A minibinder against a peptidase M15A domain protein

The starting design is a minibinder of 66 residues and three helices. It lays its second helix across the target, a peptidase M15A C-terminal domain-containing protein from Betaproteobacteria, and rests its tail alongside. All structures and binding effects here are model predictions, so experiments might show something different.

Target sequence: MTPRKPVPALLLRDYYMGRDKLYRSELTRELRANARDTLRRVNRLLRRAGMMRKVSSGWRPAAINAGVPGAAKGSRHLTCLAIDLEDRDGALDAWCLAHLDVLETLGLWLENPQATIGWCHLQTRPPRSGSRVFMP

Starting binder: DLFAEILRRLLDEDTRKALHRQVFRELRRVERRAERAGAGASSESQRQSRRARAMLRAMLRALAPQ

Computed backbone of the complex, before any changes:
């Protein structure tokens, strides 16, 4: 019997979305280390959930963030500490809410799915509230 | 709704999601104001609050992916 192939991991190129070529000087050594760590935690989460997801937003350079009306100036996407995953059916958001212990073990915080209909926002730093599931 | 179609077709994903978050925050603010005002609010104020919340909920639906 041939073993099943594992769920493919998200890659740095998926996370950078081509922005690493356009804004190379902004992607410091520290930010690249953050991106690797973010993907390590997220890929572990996705493997536990048994889900494949596309990156909806990864690293967001300052110029991109400034062009987004209402974007937080301290967005964790600026420093490669957050990721948005497509979640059209809401299944990843729901899985995360049912497995907050896994998020705690992996060091991930979830933006409240009611504020993120159609995507799942995960970050590697606590929100100001400190809550595992946080309001925007 | 025409407004919803325009938003989905003209906005990149980061902008759409940021607007969704902003509309959600505004809806929460209006909801909290209505809760604080309670029975002391005028009938006109209560109607205005209900209309604002309905509009904000419609905007959230328009900003969600289909």
């Amino acid at each position: 019997m041939t073993p099943r192939k594992p769920v493919p991991a998200l890659l740095l190129r998926d996370y950078y979305m081509g922005r690493d070529k356009l804004y190379r000087s902004e992607l410091t050594r520290e930010l690249r280390a953050n991106a690797r760590d973010t993907l390590r935690r997220v890929n572990r989460l996705l493997r536990r959930a048994g889900m494949m997801r596309k990156v909806s937003s990864g690293w967001r350079p300052a110029a991109i963030n400034a062009g987004v009306p209402g974007a937080a100036k301290g967005s964790r996407h600026l420093t490669c500490l957050a990721i948005d995953l497509e979640d059209r059916d809401g299944a990843l958001d729901a899985w995360c809410l049912a497995h907050l212990d896994v998020l705690e073990t992996l060091g991930l915080w979830l933006e409240n799915p009611q504020a993120t209909i159609g995507w799942c926002h995960l970050q590697t730093r606590p929100p100001r509230s400190g809550s595992r599931v946080f309001m925007p | 709704d025409l407004f919803a179609e325009i938003l989905r077709r003209l906005l990149d994903e980061d902008t759409r999601k940021a607007l969704h978050r902003q509309v959600f925050r505004e809806l929460r603010r209006v909801e909290r104001r209505a809760e604080r005002a309670g029975a002391g609010a005028s009938s006109e104020s209560q109607r205005q609050s209900r209309r604002a919340r309905a509009m904000l909920r419609a905007m959230l639906r328009a900003l969600a992916p289909q």

The contact helix begins with charged interactions: binder Asp14 pairs with target Arg19 and Arg60, Lys17 with target Asp84, and Arg21 with target Glu111. Binder Lys17, His20 and Arg21 gather around target Trp119, while Phe24 lies against target Gln114, Ala115, Met135 and Pro136. Each round mutates the reference, meaning the best binder so far.

With p.Asp14Glu and p.Arg21Lys in round 1, the binder is predicted to grip the target better. The longer Glu14 keeps both salt bridges and a hydrogen bond to target Ser57, though it leaves target Val68 and approaches the like-charged Asp84. Lys21 holds target Glu111 and Trp119 but gives up His121 and Pro136, and binder Glu13 gains a hydrogen bond to target Ser56. This round cannot divide the credit, and both mutations enter the reference.

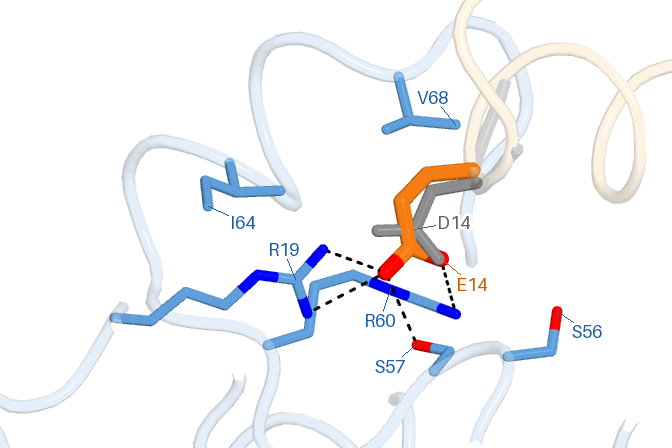
The p.Asp14Glu site near target Arg19, Ser57 and Arg60, with the old side chain gray, the new one orange and target residues blue. Here and below, any dashes link polar atoms that lie close in one sampled model; the text counts only contacts that most of the models share.

Relative to the reference, round 2's p.Glu14Asp, p.Lys17Arg and p.Arg25Tyr make a far poorer predicted binder. Lys17 had touched target Ser56, Asp84 and Trp119, and Arg25 had rested on target Pro136. The variant cannot be placed reliably, so its contacts are unknown. Reshaping two charged anchors at once may be too disruptive.

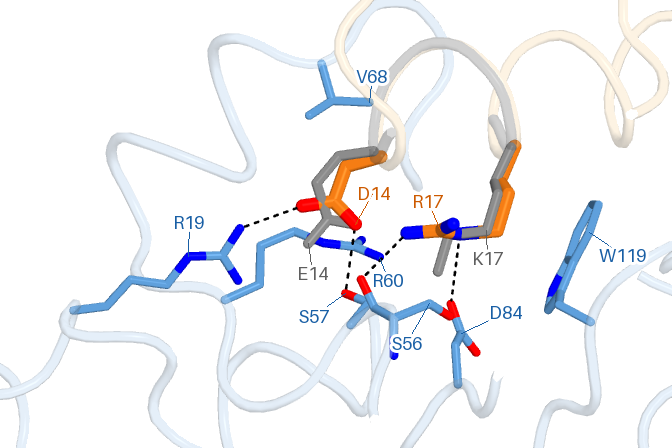
Mutations p.Glu14Asp and p.Lys17Arg, with target Arg19, Arg60, Asp84 and Trp119.

In round 3, the p.His20Ile variant is expected to bind about as tightly as the reference, which stays. His20 hydrogen-bonds to the backbone of target Ala115 and nestles against Ala115, Thr116, Ile117 and Trp119. Isoleucine keeps only the tryptophan contact, suggesting that a nonpolar side chain can manage without that hydrogen bond.

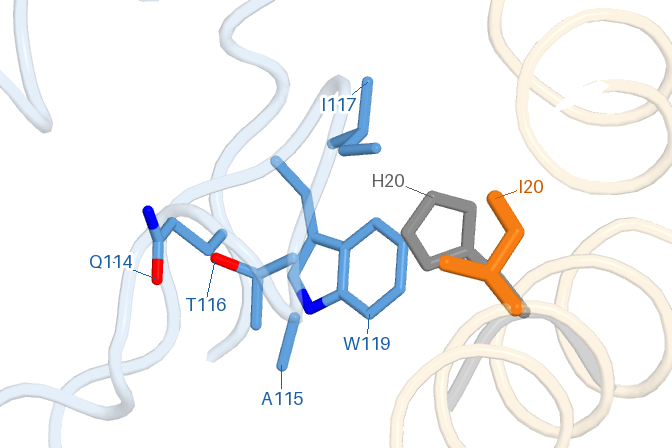
Mutation p.His20Ile beside target Ala115, Ile117 and Trp119.

Engineered into the reference in round 4, p.Thr15Ile and p.Arg16Leu loosen predicted binding and are dropped. Ile15 only grazes target Pro69, where threonine had packed, and Leu16 loses arginine's faint touch on target Trp119. Binder Pro65 shifts from target Arg88 toward Trp119, while Lys21 and Arg25 lose packing. The greasier pair seems to unsettle its surroundings.

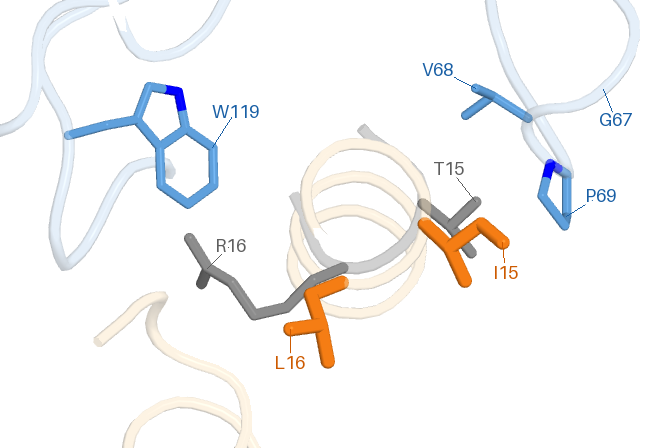
Mutations p.Thr15Ile and p.Arg16Leu near target Pro69 and Trp119.

With p.His20Trp in place for round 5, the binder matches the reference in predicted binding and does not replace it. Tryptophan covers target Ala115, Ile117 and Trp119 without the backbone hydrogen bond. Binder Leu19 gains target Pro69, but binder Glu13, Phe24 and Ala64 each lose a contact, so the bulky ring may cost as much as it brings.

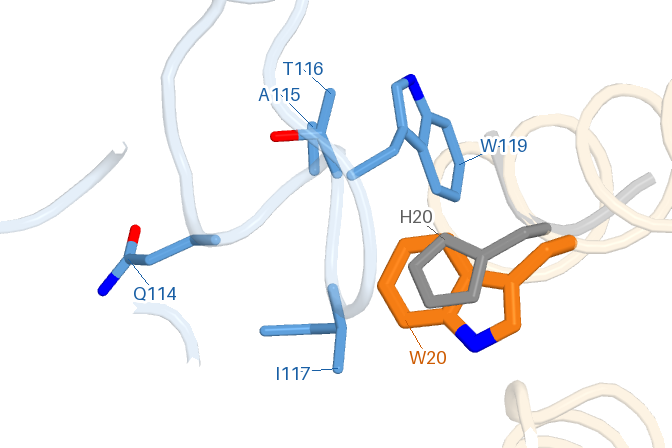
Mutation p.His20Trp beside target Ala115, Ile117 and Trp119.

With p.Glu14Gln, p.Arg16Trp and p.Lys17Phe in round 6, the modelled grip is far worse, and the set is discarded. No dependable bound arrangement emerges. Glutamine cannot form salt bridges with target Arg19 and Arg60, nor phenylalanine with target Asp84, so lost charge pairing is a plausible cause, although the added tryptophan could contribute.

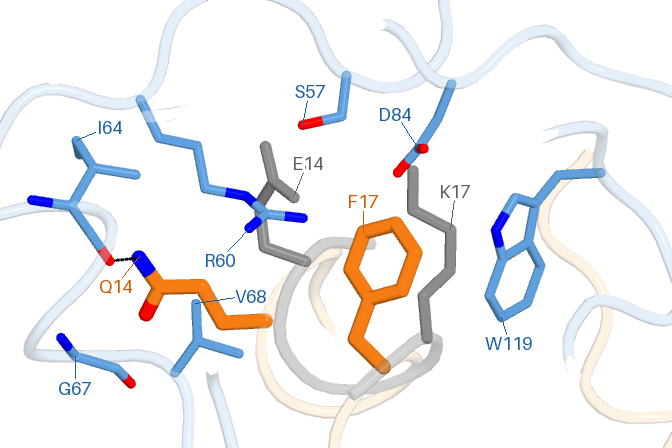
Mutations p.Glu14Gln and p.Lys17Phe, with target Arg60, Asp84 and Trp119.

Against the reference, round 7's p.Glu14Asp, p.Ala18Arg and p.Gln22Ile yield a much poorer computed binder. The shorter Asp14 retains target Arg19 and Ser57 but misses Arg60. Arg18 leans on target Val68, which alanine only brushed, while Ile22 cannot replace glutamine's hydrogen bond to the backbone of target Gly70. Binder Glu13, Thr15 and His20 also lose contacts, and the losses apparently outweigh the new packing.

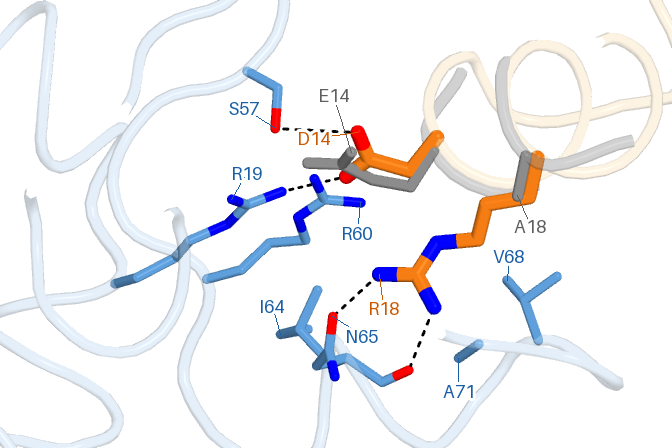
Mutations p.Glu14Asp and p.Ala18Arg near target Arg19, Arg60 and Val68.

The round 8 variant, carrying p.Lys21Arg, p.Gln46Ser and p.Met59Ile, is predicted to bind about as tightly as the reference and is set aside. Arg21 adds a salt bridge to target Asp84, a hydrogen bond to His121 and more packing, but sits near the target's positive Arg60, which may offset those gains. Binder positions 46 and 59 make no lasting target contact before or after.

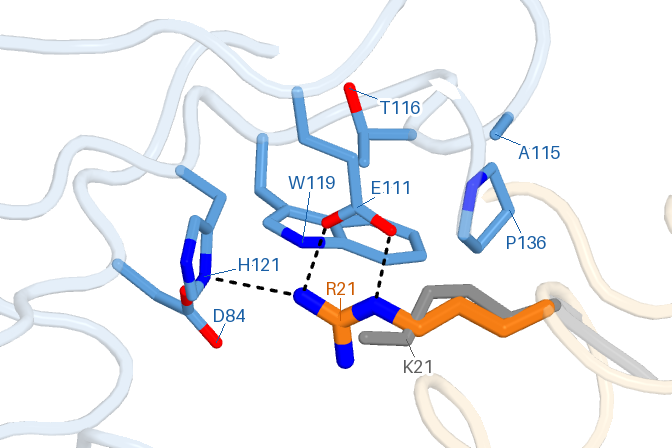
Mutation p.Lys21Arg among target Asp84, Glu111, Trp119 and His121.

Introduced in round 9, p.Glu14Asp and p.His20Met weaken modelled binding. Asp14 keeps both salt bridges this time and touches target Val68. Met20 reaches target Ile117 and Trp119 but loses Ala115 and Thr116, and binder Glu13 lets go of target Ser56. Either the shorter acid or the flexible replacement for a ring could be responsible, and neither is kept.

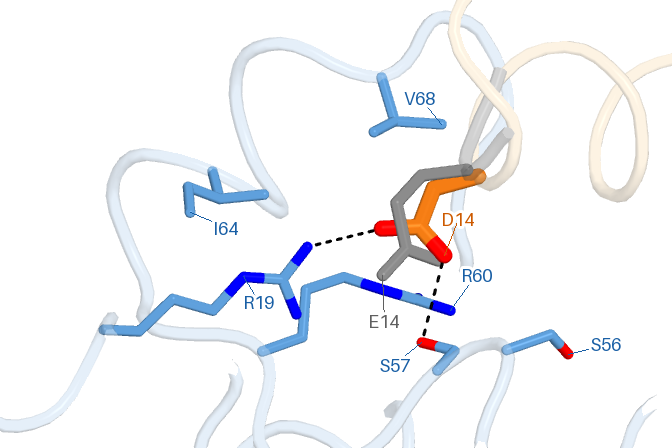
Mutation p.Glu14Asp facing target Arg19, Ser57, Arg60 and Val68.

With p.His20Phe in place for round 10, the binder is predicted to outperform the reference, and it becomes the new one. Phe20 sits against target Ala115, Ile117 and Trp119, giving up Thr116 and the backbone hydrogen bond. Binder Pro65 trades target Arg88 for Ile117, and Glu13 loses its bond to target Ser56. Since isoleucine and tryptophan only broke even, this largely nonpolar patch appears to prefer a hydrophobic ring of moderate size.

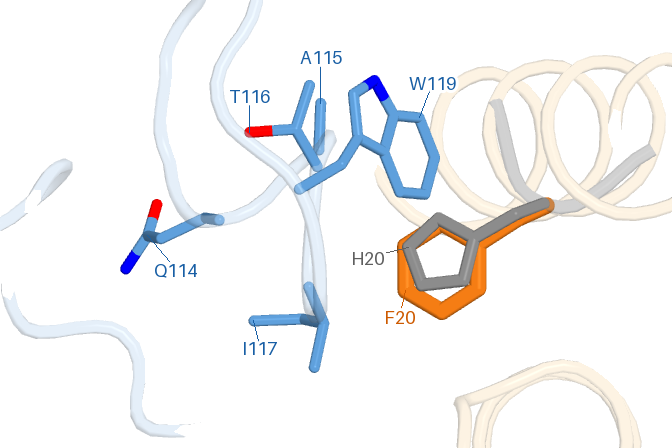
Mutation p.His20Phe beside target Ala115, Ile117 and Trp119.

With p.Arg16Tyr, p.Ala18Tyr and p.Lys21Arg in round 11, the expected grip is far worse. Tyr16 settles on target Trp119 and Tyr18 on target Pro69 and Gly70, where their predecessors made only glancing contacts. Arg21 keeps lysine's partners, while binder Gln22 loses target Gly70. Crowding by the tyrosines is possible, but the contacts do not explain so large a drop.

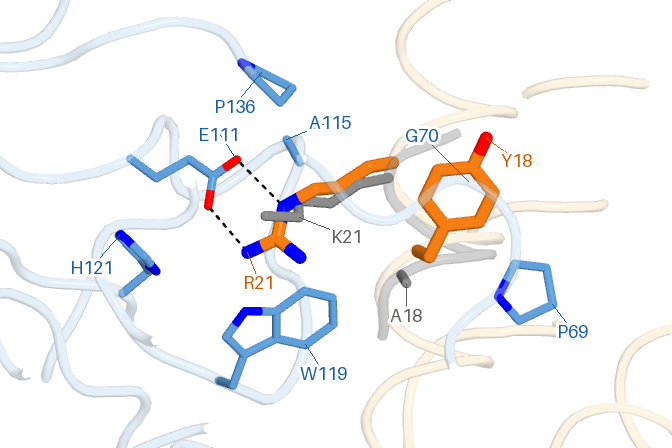
Mutations p.Lys21Arg and p.Ala18Tyr, with target Pro69, Gly70, Glu111 and Trp119.

Relative to the reference, p.Gln22Glu and p.Leu60Met in round 12 give an equivalent predicted binder, so nothing carries forward. Glu22 touches target Gly70 more lightly than glutamine did, Met60 just reaches target Gln114, and binder Pro65 slips off target Ile117. These look like minor adjustments at the rim.

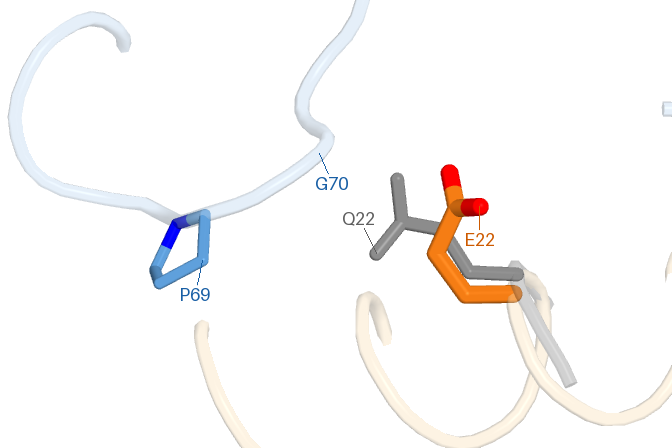
Mutation p.Gln22Glu next to target Pro69 and Gly70.

In round 13, the variant with p.Ala39Leu, p.Ser42Gly and p.Arg53Gln is computed to bind about as tightly as the reference, which stands. The first two positions lie in a loop and the last in the third helix. None engages the target steadily in either form, which fits the result.

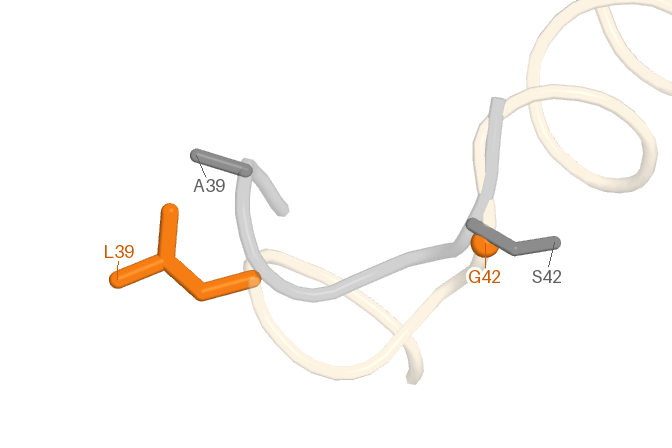
Mutations p.Ala39Leu and p.Ser42Gly, with no target residue close enough to draw.

Built into the reference in round 14, p.Gln22Glu and p.Arg28Val preserve predicted binding and are not adopted. Glu22 still lies against target Gly70, and Val28 takes over arginine's packing against target Met135. Neither contact seems to depend on a particular charge.

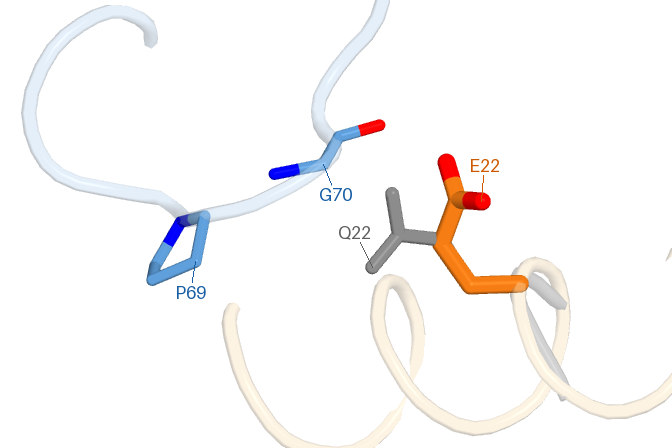
The p.Gln22Glu site with target Pro69 and Gly70.

With p.Arg8His, p.Gln22Glu and p.Leu60Met in place for round 15, the binder outperforms the reference in the predictions, and all three carry forward. Glu22 stays on target Gly70 and Met60 skims target Gln114, while binder Glu14 and Pro65 lose packing against target Val68 and Ile117, respectively. Only p.Arg8His separates this variant from round 12, so it appears to tip the balance in this combination. Yet position 8, in the first helix, has no steady target contact either way, leaving the gain unexplained.

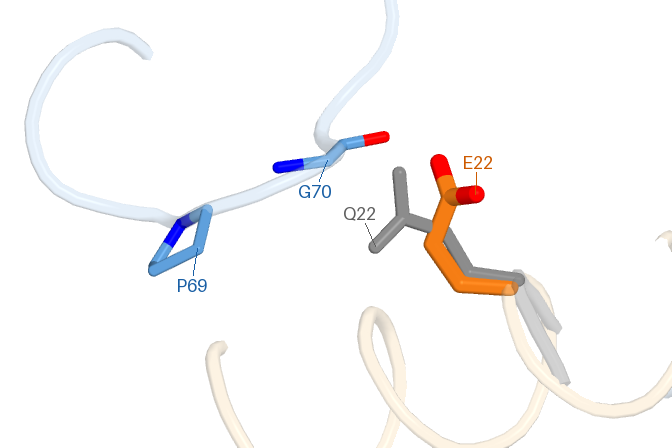
Mutation p.Gln22Glu alongside target Pro69 and Gly70.

With p.Glu14Asp and p.Phe20His in round 16, the binder is predicted to grip worse than the updated reference. Asp14 keeps the salt bridges, and His20 recovers its hydrogen bond to target Ala115 while shifting its packing from Ala115 to Thr116. That bond probably does not make up for the nonpolar ring, though the shorter acid may share the blame.

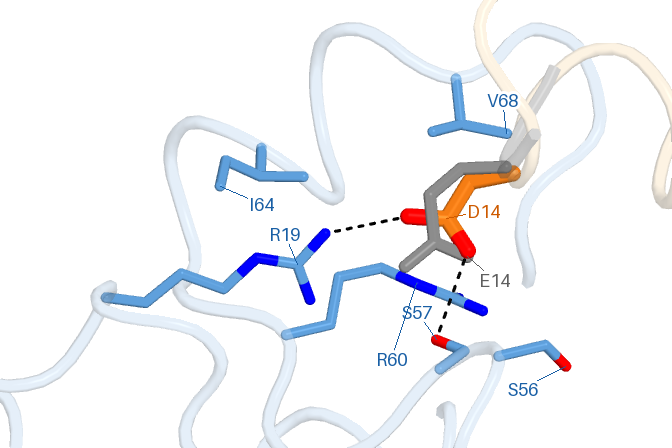
Mutation p.Glu14Asp near target Arg19, Ser57 and Arg60.

The round 17 variant, with p.Phe20His and p.Lys21Arg, is expected to bind less tightly than the reference. His20 again bonds to target Ala115, Arg21 adds packing against target Glu111, and binder Ala64 gains target Ile117. Given round 10 and arginine's neutral showing in round 8, losing phenylalanine is the likelier cause.

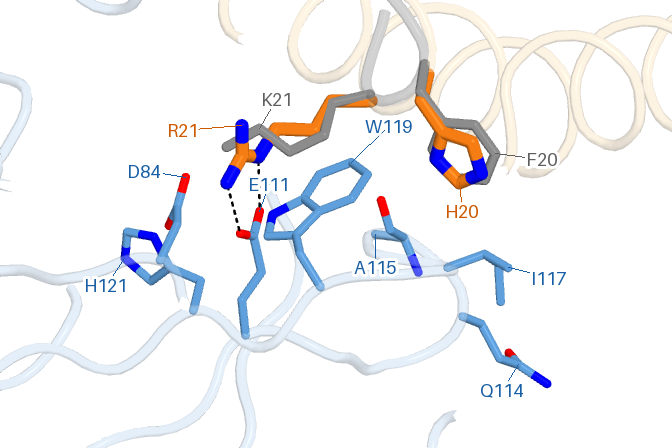
Mutations p.Lys21Arg and p.Phe20His among target Glu111, Ala115, Ile117 and Trp119.

Compared with the reference, p.Glu14Asp, p.Phe20His and p.Lys21Arg in round 18 make a poorer predicted binder. These three starting residues maintain the salt bridges to target Arg19, Arg60 and Glu111 and restore the bond to target Ala115, although Arg21 loses target Trp119. The result again suggests that side-chain fit matters beyond which polar partners are present.

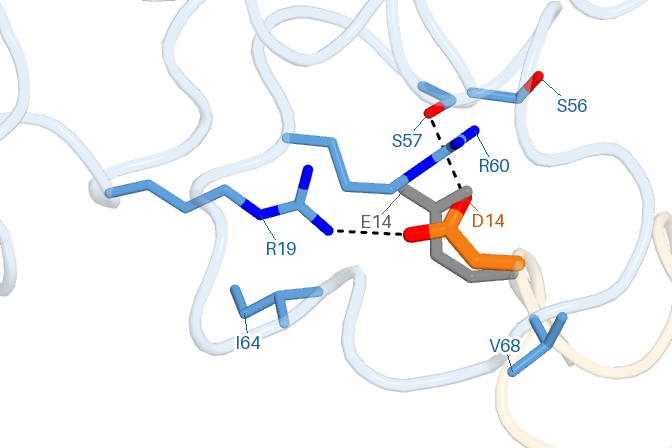
The p.Glu14Asp site with target Arg19, Ser57 and Arg60.

The best design overall comes from round 15 and carries p.Arg8His, p.Asp14Glu, p.His20Phe, p.Arg21Lys, p.Gln22Glu and p.Leu60Met. It is predicted to bind far better than the start, and its interface is modelled with confidence.

Final binder: DLFAEILHRLLDEETRKALFKEVFRELRRVERRAERAGAGASSESQRQSRRARAMLRAMMRALAPQ

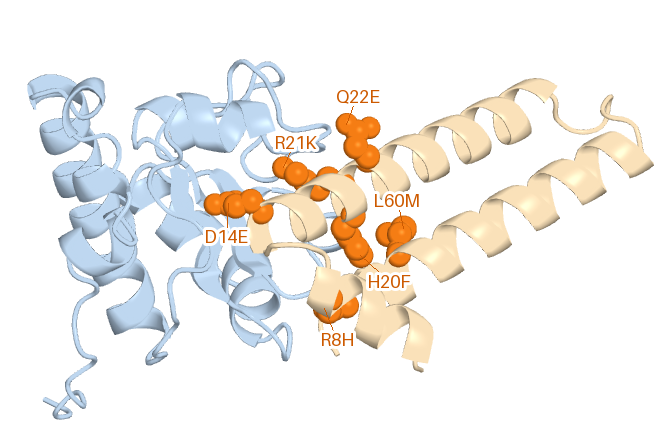
The whole final complex, with the target pale blue, the binder pale orange and side chains that differ from the start as orange spheres.

For this target, the predictions favor a helix that combines matched charges with nonpolar rings. Binder position 14 wants an acid facing target Arg19 and Arg60, preferably glutamate: every return to aspartate fares worse, though always alongside other mutations. Lys17 pairs with target Asp84, and position 21 supplies a positive charge for target Glu111, with no clear case for lysine over arginine. Phenylalanine at 20, against target Ala115, Ile117 and Trp119, is the only improvement seen from a lone mutation. Binder Phe24, never varied, extends the packing to target Met135 and Pro136.

Binder positions 22 and 28 tolerate some change, and His8 is favored alongside Glu22 and Met60 for unclear reasons. The predictions disfavor combinations that alter positions 14 and 17 together, put larger hydrophobic or aromatic groups around 15 and 16, or replace the small Ala18 with something bulky.